Designing a minibinder against a GAF domain-containing protein

The chemical problem at this site is that greasy and polar surfaces lie side by side. The target, a GAF domain-containing protein from Comamonadaceae, presents leucine, valine, proline and aromatic side chains among charged residues and exposed backbone. A binder has to cover the nonpolar parts while finding partners for the polar groups it takes away from water.

Target sequence: MKSRSRFIDEEAARLAVSLARPAIEAALRDAAVSGQHVLHLVVLDPASPPGACRFEEALLYEQTLGRQDRTTWDADYATYARDKAALSWRHGMDSRRLQLLEPHRLGAEDHLVWGGVCLDGIVVAASGAMPQWDETFSFWVAGALRAIAYERALSQAT

Starting binder, 66 residues: MRERRRSIIEMAYDVYHPVLPANPDPEILKRFERVVRRVAKKFPPVPKTGGQFENFMRELQKALRE

Co-folded model of the target and the binder:
Amino acid sequence: MKSRSRFIDEEAARLAVSLARPAIEAALRDAAVSGQHVLHLVVLDPASPPGACRFEEALLYEQTLGRQDRTTWDADYATYARDKAALSWRHGMDSRRLQLLEPHRLGAEDHLVWGGVCLDGIVVAASGAMPQWDETFSFWVAGALRAIAYERALSQAT
Amino acid sequence: MRERRRSIIEMAYDVYHPVLPANPDPEILKRFERVVRRVAKKFPPVPKTGGQFENFMRELQKALRE
């Protein structure tokens, strides 16, 4: 997928997920975290805001960790993760914070389950675990992406 | 874990509490509680997967619009 971001592209997203993967997979083995042992992650292009493009054009990267056979999933985790990403993308906020602080901005069909985040404009969402864990894993990936972008910016500036 | 796990109904209230009116009409609140309990019967009382909760919330949102 093409990225409008100078420092965050599809390879950066793949790397961020790869860095977080061992900790995420260890957590996913715990049924209290994820009874299906699965997580679908969605990463958006931070330079593709809602006014500039459609959601599908902002979608930078997605990946499933854990259980790969979607026919065994008890829910459409990929669609839920995209819906969570879209909410955080449209509002520039974690979905949990949007619901708590600005509920007047929620649409009637918005997906209300936590798991989408916006860290300094970096939107990541996850579905497959309990809501607090989906949100946590999204932050782990978003934090890694922010670090990768900073390092790339430093390399260019020097 | 030593602490009680949250029920699917309690989790629904965590999500919906901010979008309910601060001082709701008692009839609106009674309807909300009735719909939540009705939909929750189709699901485990304590969700075992993220998907069980997410499917429940989707059904709850549909039921509340009716």

All structures and binding effects here are inferred by computation, not observed in experiments.

The starting binder uses its first helix to meet the target's Q99, L100, L112 and P131. A binder loop runs past the target's G35, Q36 and D74, and the third helix lies against the target's Y77, Y80, K84 and V113. Each variant is made from the running best, initially this design, and compared with it.

With Q to Y at position 61, in the third helix, the modelled interaction gets weaker. The glutamine hydrogen bonds to the backbone of the target's D110 and rests against L112. Tyrosine instead bonds to the backbone of A108 and lies along E109 and H111. The binder's F53 and M57 also lose the target's V113, so the larger ring may gain its new contacts by unseating the helix.

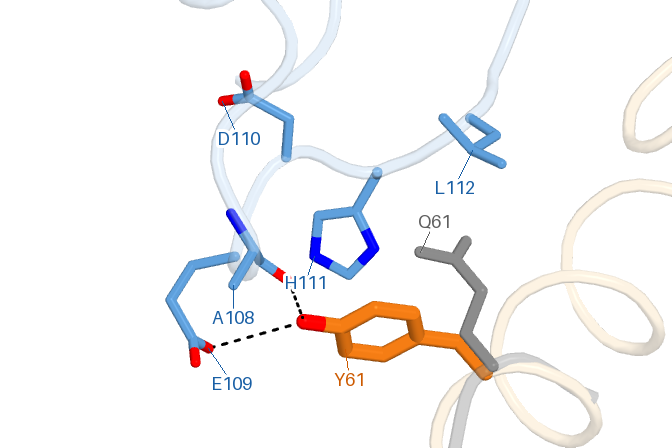
Q to Y at position 61 beside target residues A108 to L112, with the old side chain gray, the new one orange and the target's residues blue. Here and below, any dashes link polar atoms that lie close in one sampled model; the discussion ignores those that don't recur across predictions.

The next variant combines T to A at position 49, E to M at 54, M to L at 57 and R to A at 58, and it ranks far lower. No reliable bound arrangement emerges. The mutations remove the hydroxyl with which the binder's T49 bonds to the target's D74, and the carboxylate with which its E54 engages the target's K84 and S127. Those losses are plausible causes, but the four effects cannot be separated.

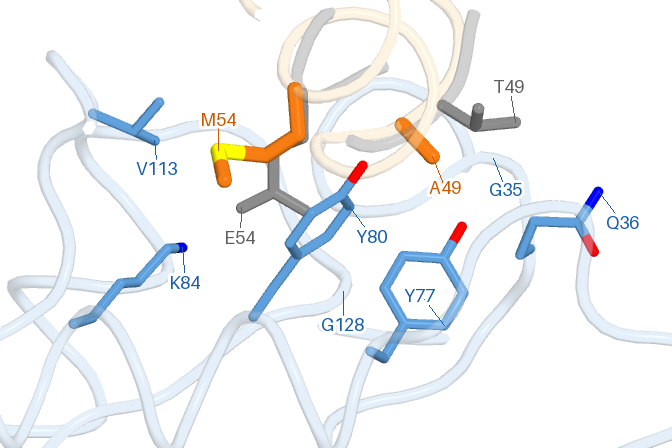
E to M at position 54 and T to A at 49, with target residues including G35, Q36, Y80, K84 and V113.

V to Y at position 15, in the first helix, leaves the ranking about unchanged. Valine touches the target's L112, while tyrosine also reaches Q99, V113 and W114 and hydrogen bonds to the W114 backbone. Meanwhile the binder's K48 loses its backbone bond to the target's G35. There is evidently room for a ring, though these extra contacts bring no net predicted gain.

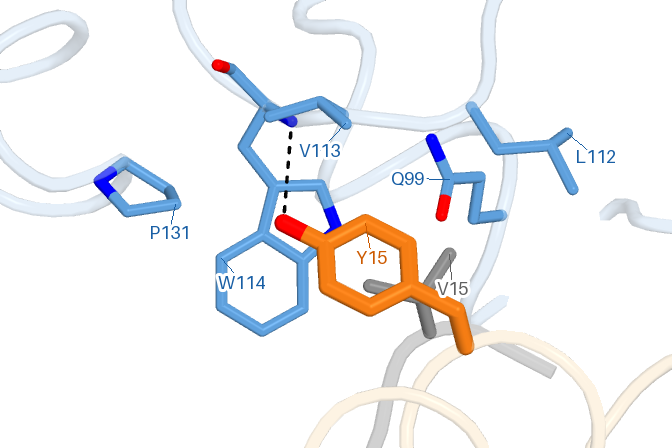
V to Y at position 15 among the target's Q99, L112, V113, W114 and P131.

For T to N at loop position 49, the predicted effect is strongly negative. Asparagine keeps a hydrogen bond to the target's D74 and contact with G35, but lacks threonine's close fit against Q36 and D74. The backbones of the binder's G51 and E54 also lose their bonds to the target's Y77 and Y80. Threonine's compact, branched shape probably helps position the start of the third helix.

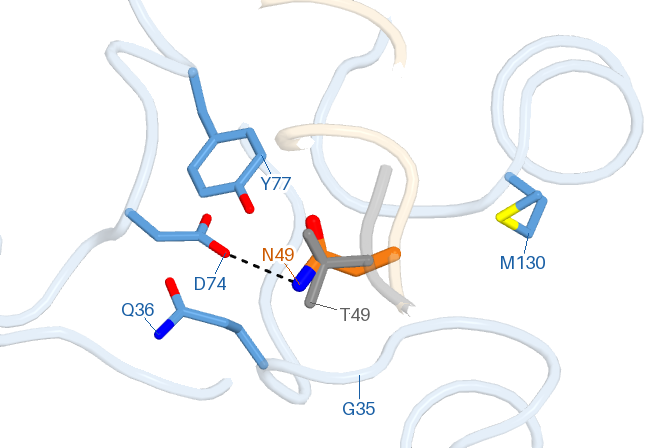
T to N at position 49 near the target's G35, Q36, D74, Y77 and M130.

P to A at position 21, in the first helix, ranks higher and becomes the running best. Neither residue makes steady contact with the target, so the contacts do not explain the gain. Alanine supplies the backbone NH that proline lacks and may let the helix settle more favorably.

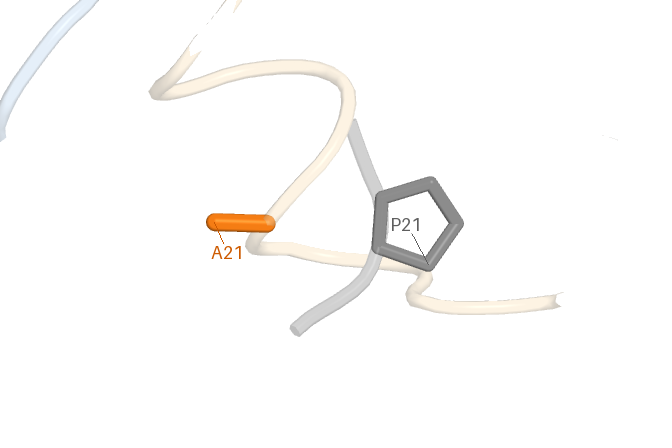
P to A at position 21, with the old binder laid onto the new pose and no target residue near enough to draw.

Putting Q in place of N at position 55, in the third helix, weakens the modelled interaction. Both amides bond to the backbone of the target's D74, but the longer glutamine only leans on Y80, where asparagine hydrogen bonds to it. Despite new contacts with the target's H111 and L112, the binder loses the bond from its E54 backbone to Y80 and the contact of its F53 with V113. The shorter amide seems to give the better spacing.

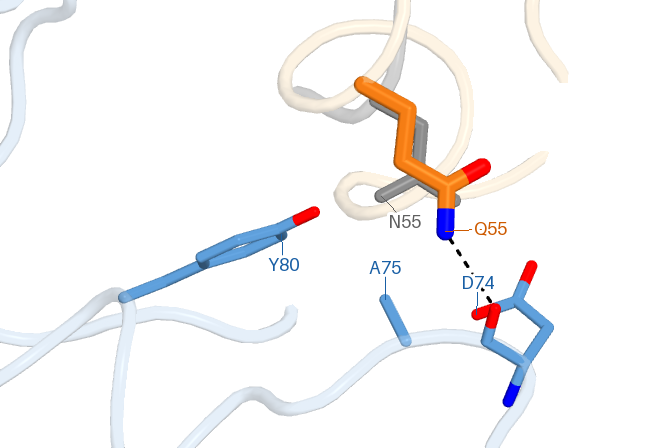
N to Q at position 55 beside the target's D74, A75 and Y80.

Shortening E to D at position 54 gives a variant that ranks far lower. Aspartate retains the salt bridge to the target's K84 and the hydrogen bond to S127, and like glutamate it sits near the negatively charged D134. What disappears is contact with the target's V113, from this residue and from the binder's F53 and M57. Glutamate's extra methylene likely lets the acid reach its partners while the helix stays on that nonpolar surface.

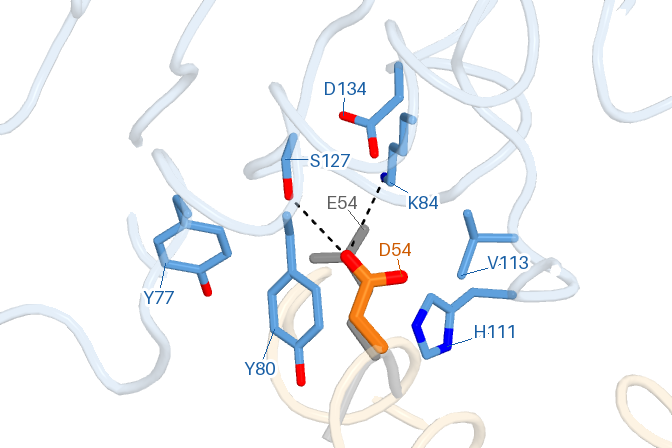
E to D at position 54 with target residues including Y80, K84, V113, S127 and D134.

Together, K to W at position 48, G to E at 50, G to W at 51 and M to W at 57 have a large negative predicted effect. The binder can no longer be placed with confidence. Beforehand, its G50 skims the target's Y77 and G128 to M130, and its G51 backbone bonds to Y77. Side chains on these glycines could crowd such a close approach, although either of the other mutations could also be responsible.

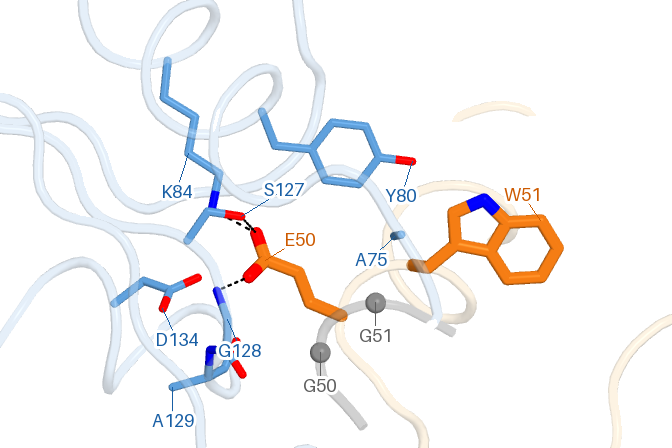
G to E at position 50 and G to W at 51, with target residues including Y80, K84, G128, A129 and D134.

With V to H at position 15, the modelled interaction gets stronger, and the mutation is carried forward. In the running best, valine touches the target's L112 and W114. Histidine fits against V113, W114 and P131 and hydrogen bonds to the W114 backbone. The binder's D14 also gains contact with W114, and its E54 a bond to the target's H111. Tyrosine bonds to the same backbone without benefit, albeit before the mutation at 21, so the smaller ring's fit toward P131 may be what distinguishes histidine.

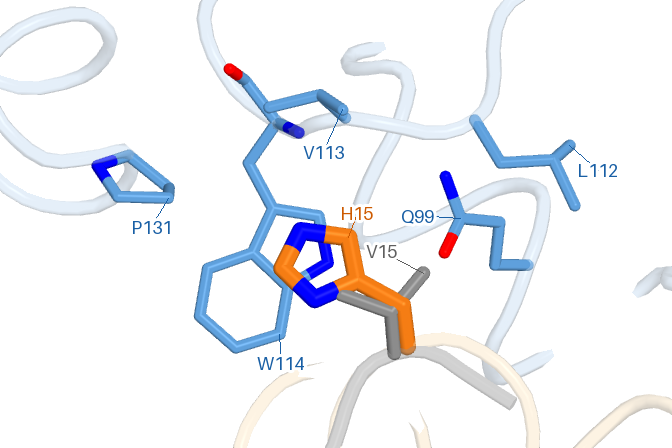
V to H at position 15 among the target's Q99, L112, V113, W114 and P131.

E to R at position 3 has an essentially neutral predicted effect and is not kept. Neither side chain holds a contact with the target from this spot near the binder's N terminus, which is consistent with the charge reversal going unnoticed.

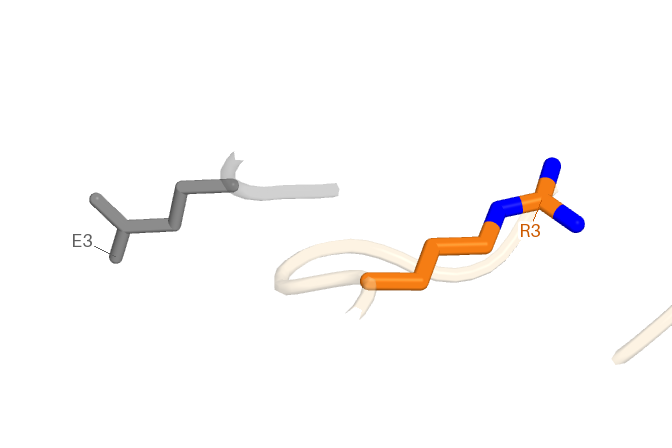
E to R at position 3, with the old binder laid onto the new pose and no target residue within drawing range.

Changing K to E at loop position 48 also leaves the ranking about where it is. Both residues only graze the target's A31, G35 and M130. The bond to G35 seen in some models uses the binder's backbone, so the side chain's charge probably matters little.

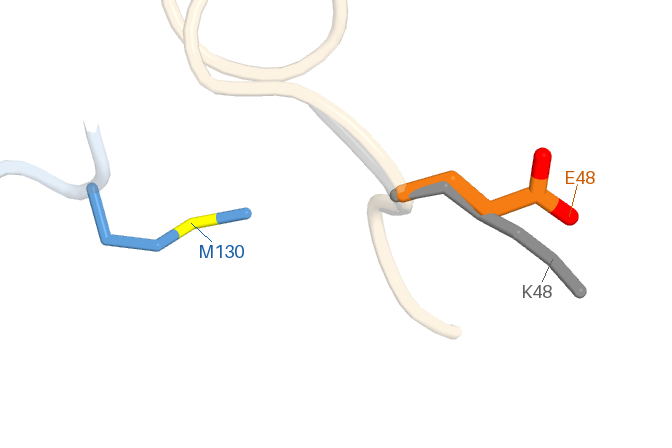
K to E at position 48 next to the target's M130.

For R to Q at position 58, in the third helix, the modelled interaction holds roughly steady. Arginine only brushes the target's Y80, whereas glutamine settles against it. The binder's E54 loses its bond to the target's H111, and the two changes may be minor or may offset each other.

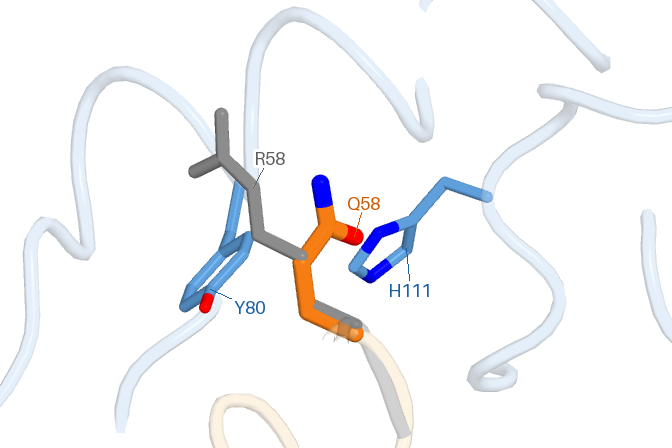
R to Q at position 58 beside the target's Y80 and H111.

Trimming R to A at position 58 ranks about level as well, so arginine stays. Alanine remains at the fringe of the target's Y80. The bond from the binder's E54 to H111 goes, as does a salt bridge from its R65 to the target's E109. Neither these links nor a long side chain at 58 seems essential.

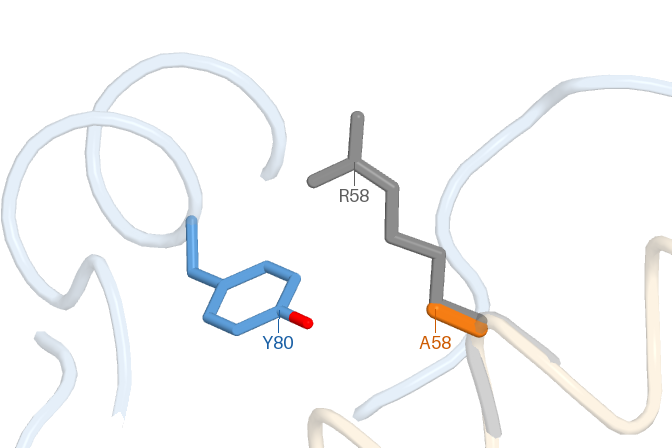
R to A at position 58 beside the target's Y80.

A variant with A to L at position 22, D to S at 25, I to T at 28 and P to A at 45 ranks higher, and all four mutations enter the running best. Alanine 22, in the first helix, scarcely reaches the target's P103, while leucine lies against both P103 and H104. The binder's P18 gains contact with P103 too. The other three positions have no steady target contact before or after. Added nonpolar coverage is an attractive explanation, but leucine is not tested alone, and the others could act through the binder's fold.

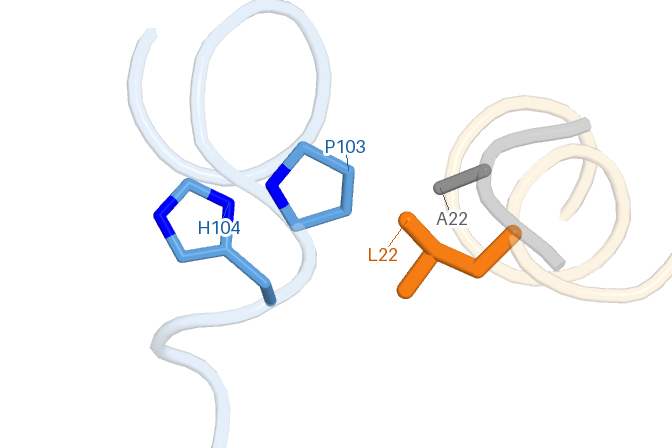
A to L at position 22 against the target's P103 and H104.

Y to M at position 16, in the first helix, makes no appreciable difference to the ranking and is not adopted. Both side chains cover the target's L112, suggesting that a flexible hydrophobic chain serves about as well as a ring. New contacts from the binder's H15 to the target's Q99, and from its R65 to the target's A108, bring no clear advantage.

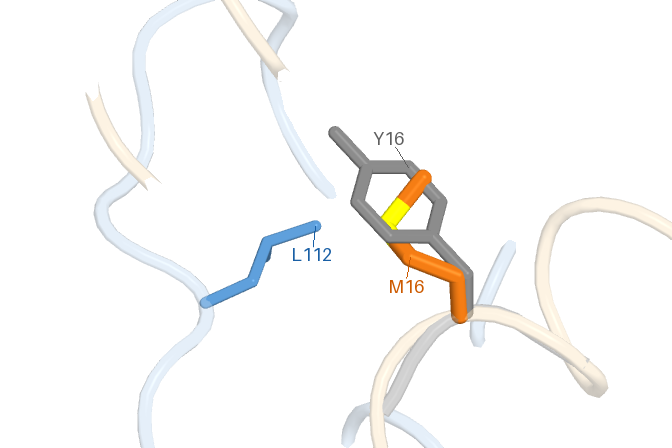
Y to M at position 16 against the target's L112.

The predicted effect of F to L at position 53, in the third helix, is negative. Phenylalanine spans the target's V113 and P131, but leucine reaches only P131. Other contacts rearrange, including the loss of those between the binder's D14 and the target's W114 and between its K48 and the target's G35. The broad ring probably fills a space that leucine leaves partly empty.

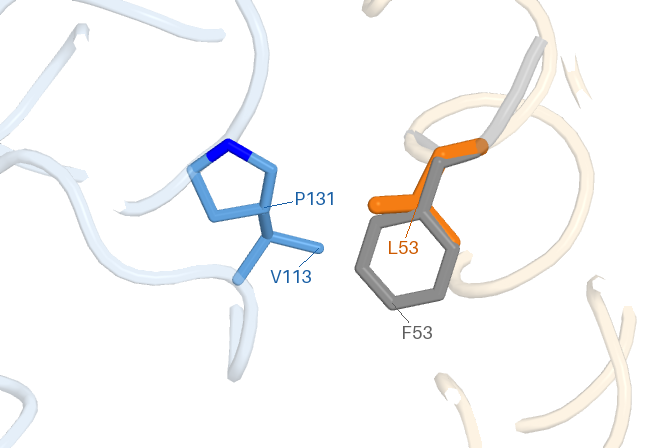
F to L at position 53 beside the target's V113 and P131.

Combining P to W at position 18, G to I at 50, G to M at 51 and M to T at 57 makes the modelled interaction far weaker. No trustworthy complex is predicted. In the running best, the binder's P18 nestles against the target's Q99, L100 and P103, and its M57 against V113. Both glycines again acquire side chains, which fits the idea of crowding, but the mutations at 18 and 57 prevent assigning the loss to them.

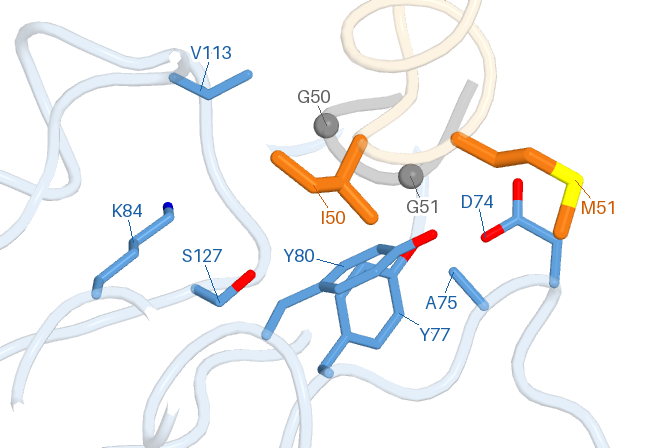
G to I at position 50 and G to M at 51, with target residues including D74, A75, Y77 and Y80.

When D becomes L at position 14, in the first helix, the variant ranks far lower. Leucine still contacts the target's W114, as aspartate does. Farther along the helix, however, the binder's P18 loses the target's P103 and its L22 loses H104. The helix may shift, though these contacts hardly account for so large a drop.

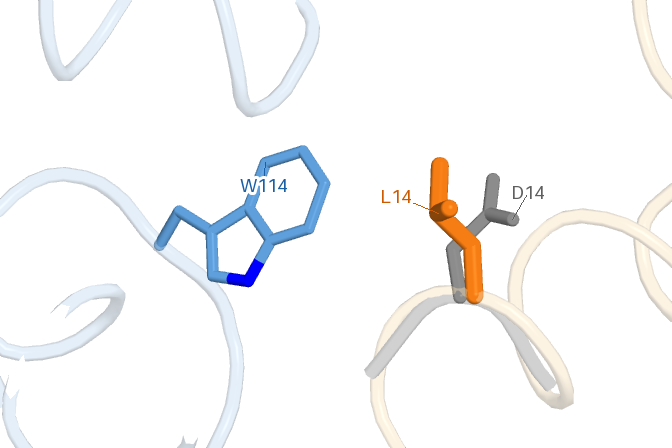
D to L at position 14 beside the target's W114.

D to H at position 14 weakens the modelled interaction. Histidine makes only glancing contact with the target's W114, and the binder's E54 loses its bond to H111, a loss tolerated in other variants. Since both leucine and histidine fare worse, aspartate's small size or negative charge may matter, but the contacts do not reveal which.

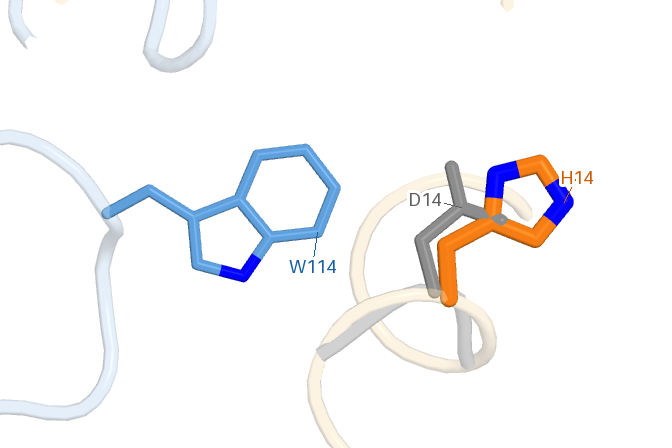
D to H at position 14 beside the target's W114.

The best design overall carries V to H at position 15, P to A at 21, A to L at 22, D to S at 25, I to T at 28 and P to A at 45. It ranks far higher than the start, and its interface is predicted with confidence.

Final sequence: MRERRRSIIEMAYDHYHPVLALNPSPETLKRFERVVRRVAKKFPAVPKTGGQFENFMRELQKALRE

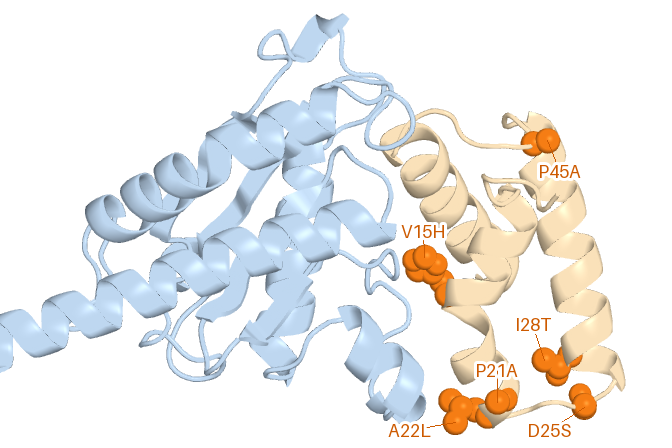
The whole final complex, with the target pale blue, the binder pale orange and the side chains that differ from the start as orange spheres.

The predictions favor a binder that stays seated on the target's V113 and P131 while meeting the surrounding polar groups at the right distance. In the third helix, that means a broad aromatic at 53, a full-length glutamate at 54 for the target's K84 and S127, a short amide at 55 for D74 and Y80, and glutamine over tyrosine at 61. Threonine is preferred to asparagine at 49. Keeping G50, G51 and M57 is prudent, although none is tested alone.

In the first helix, the models favor aspartate at 14 and histidine at 15 beside the target's W114, a hydrophobic side chain at 16 over L112, and alanine over proline at 21. P18 and L22 cover the target's P103 region, with leucine supported only as part of a group. Binder positions 3, 48 and 58 tolerate the replacements tried. The mutations to avoid are those that pull the third helix off V113 or cost it its backbone bonds to Y77 and Y80, even when they add contacts elsewhere.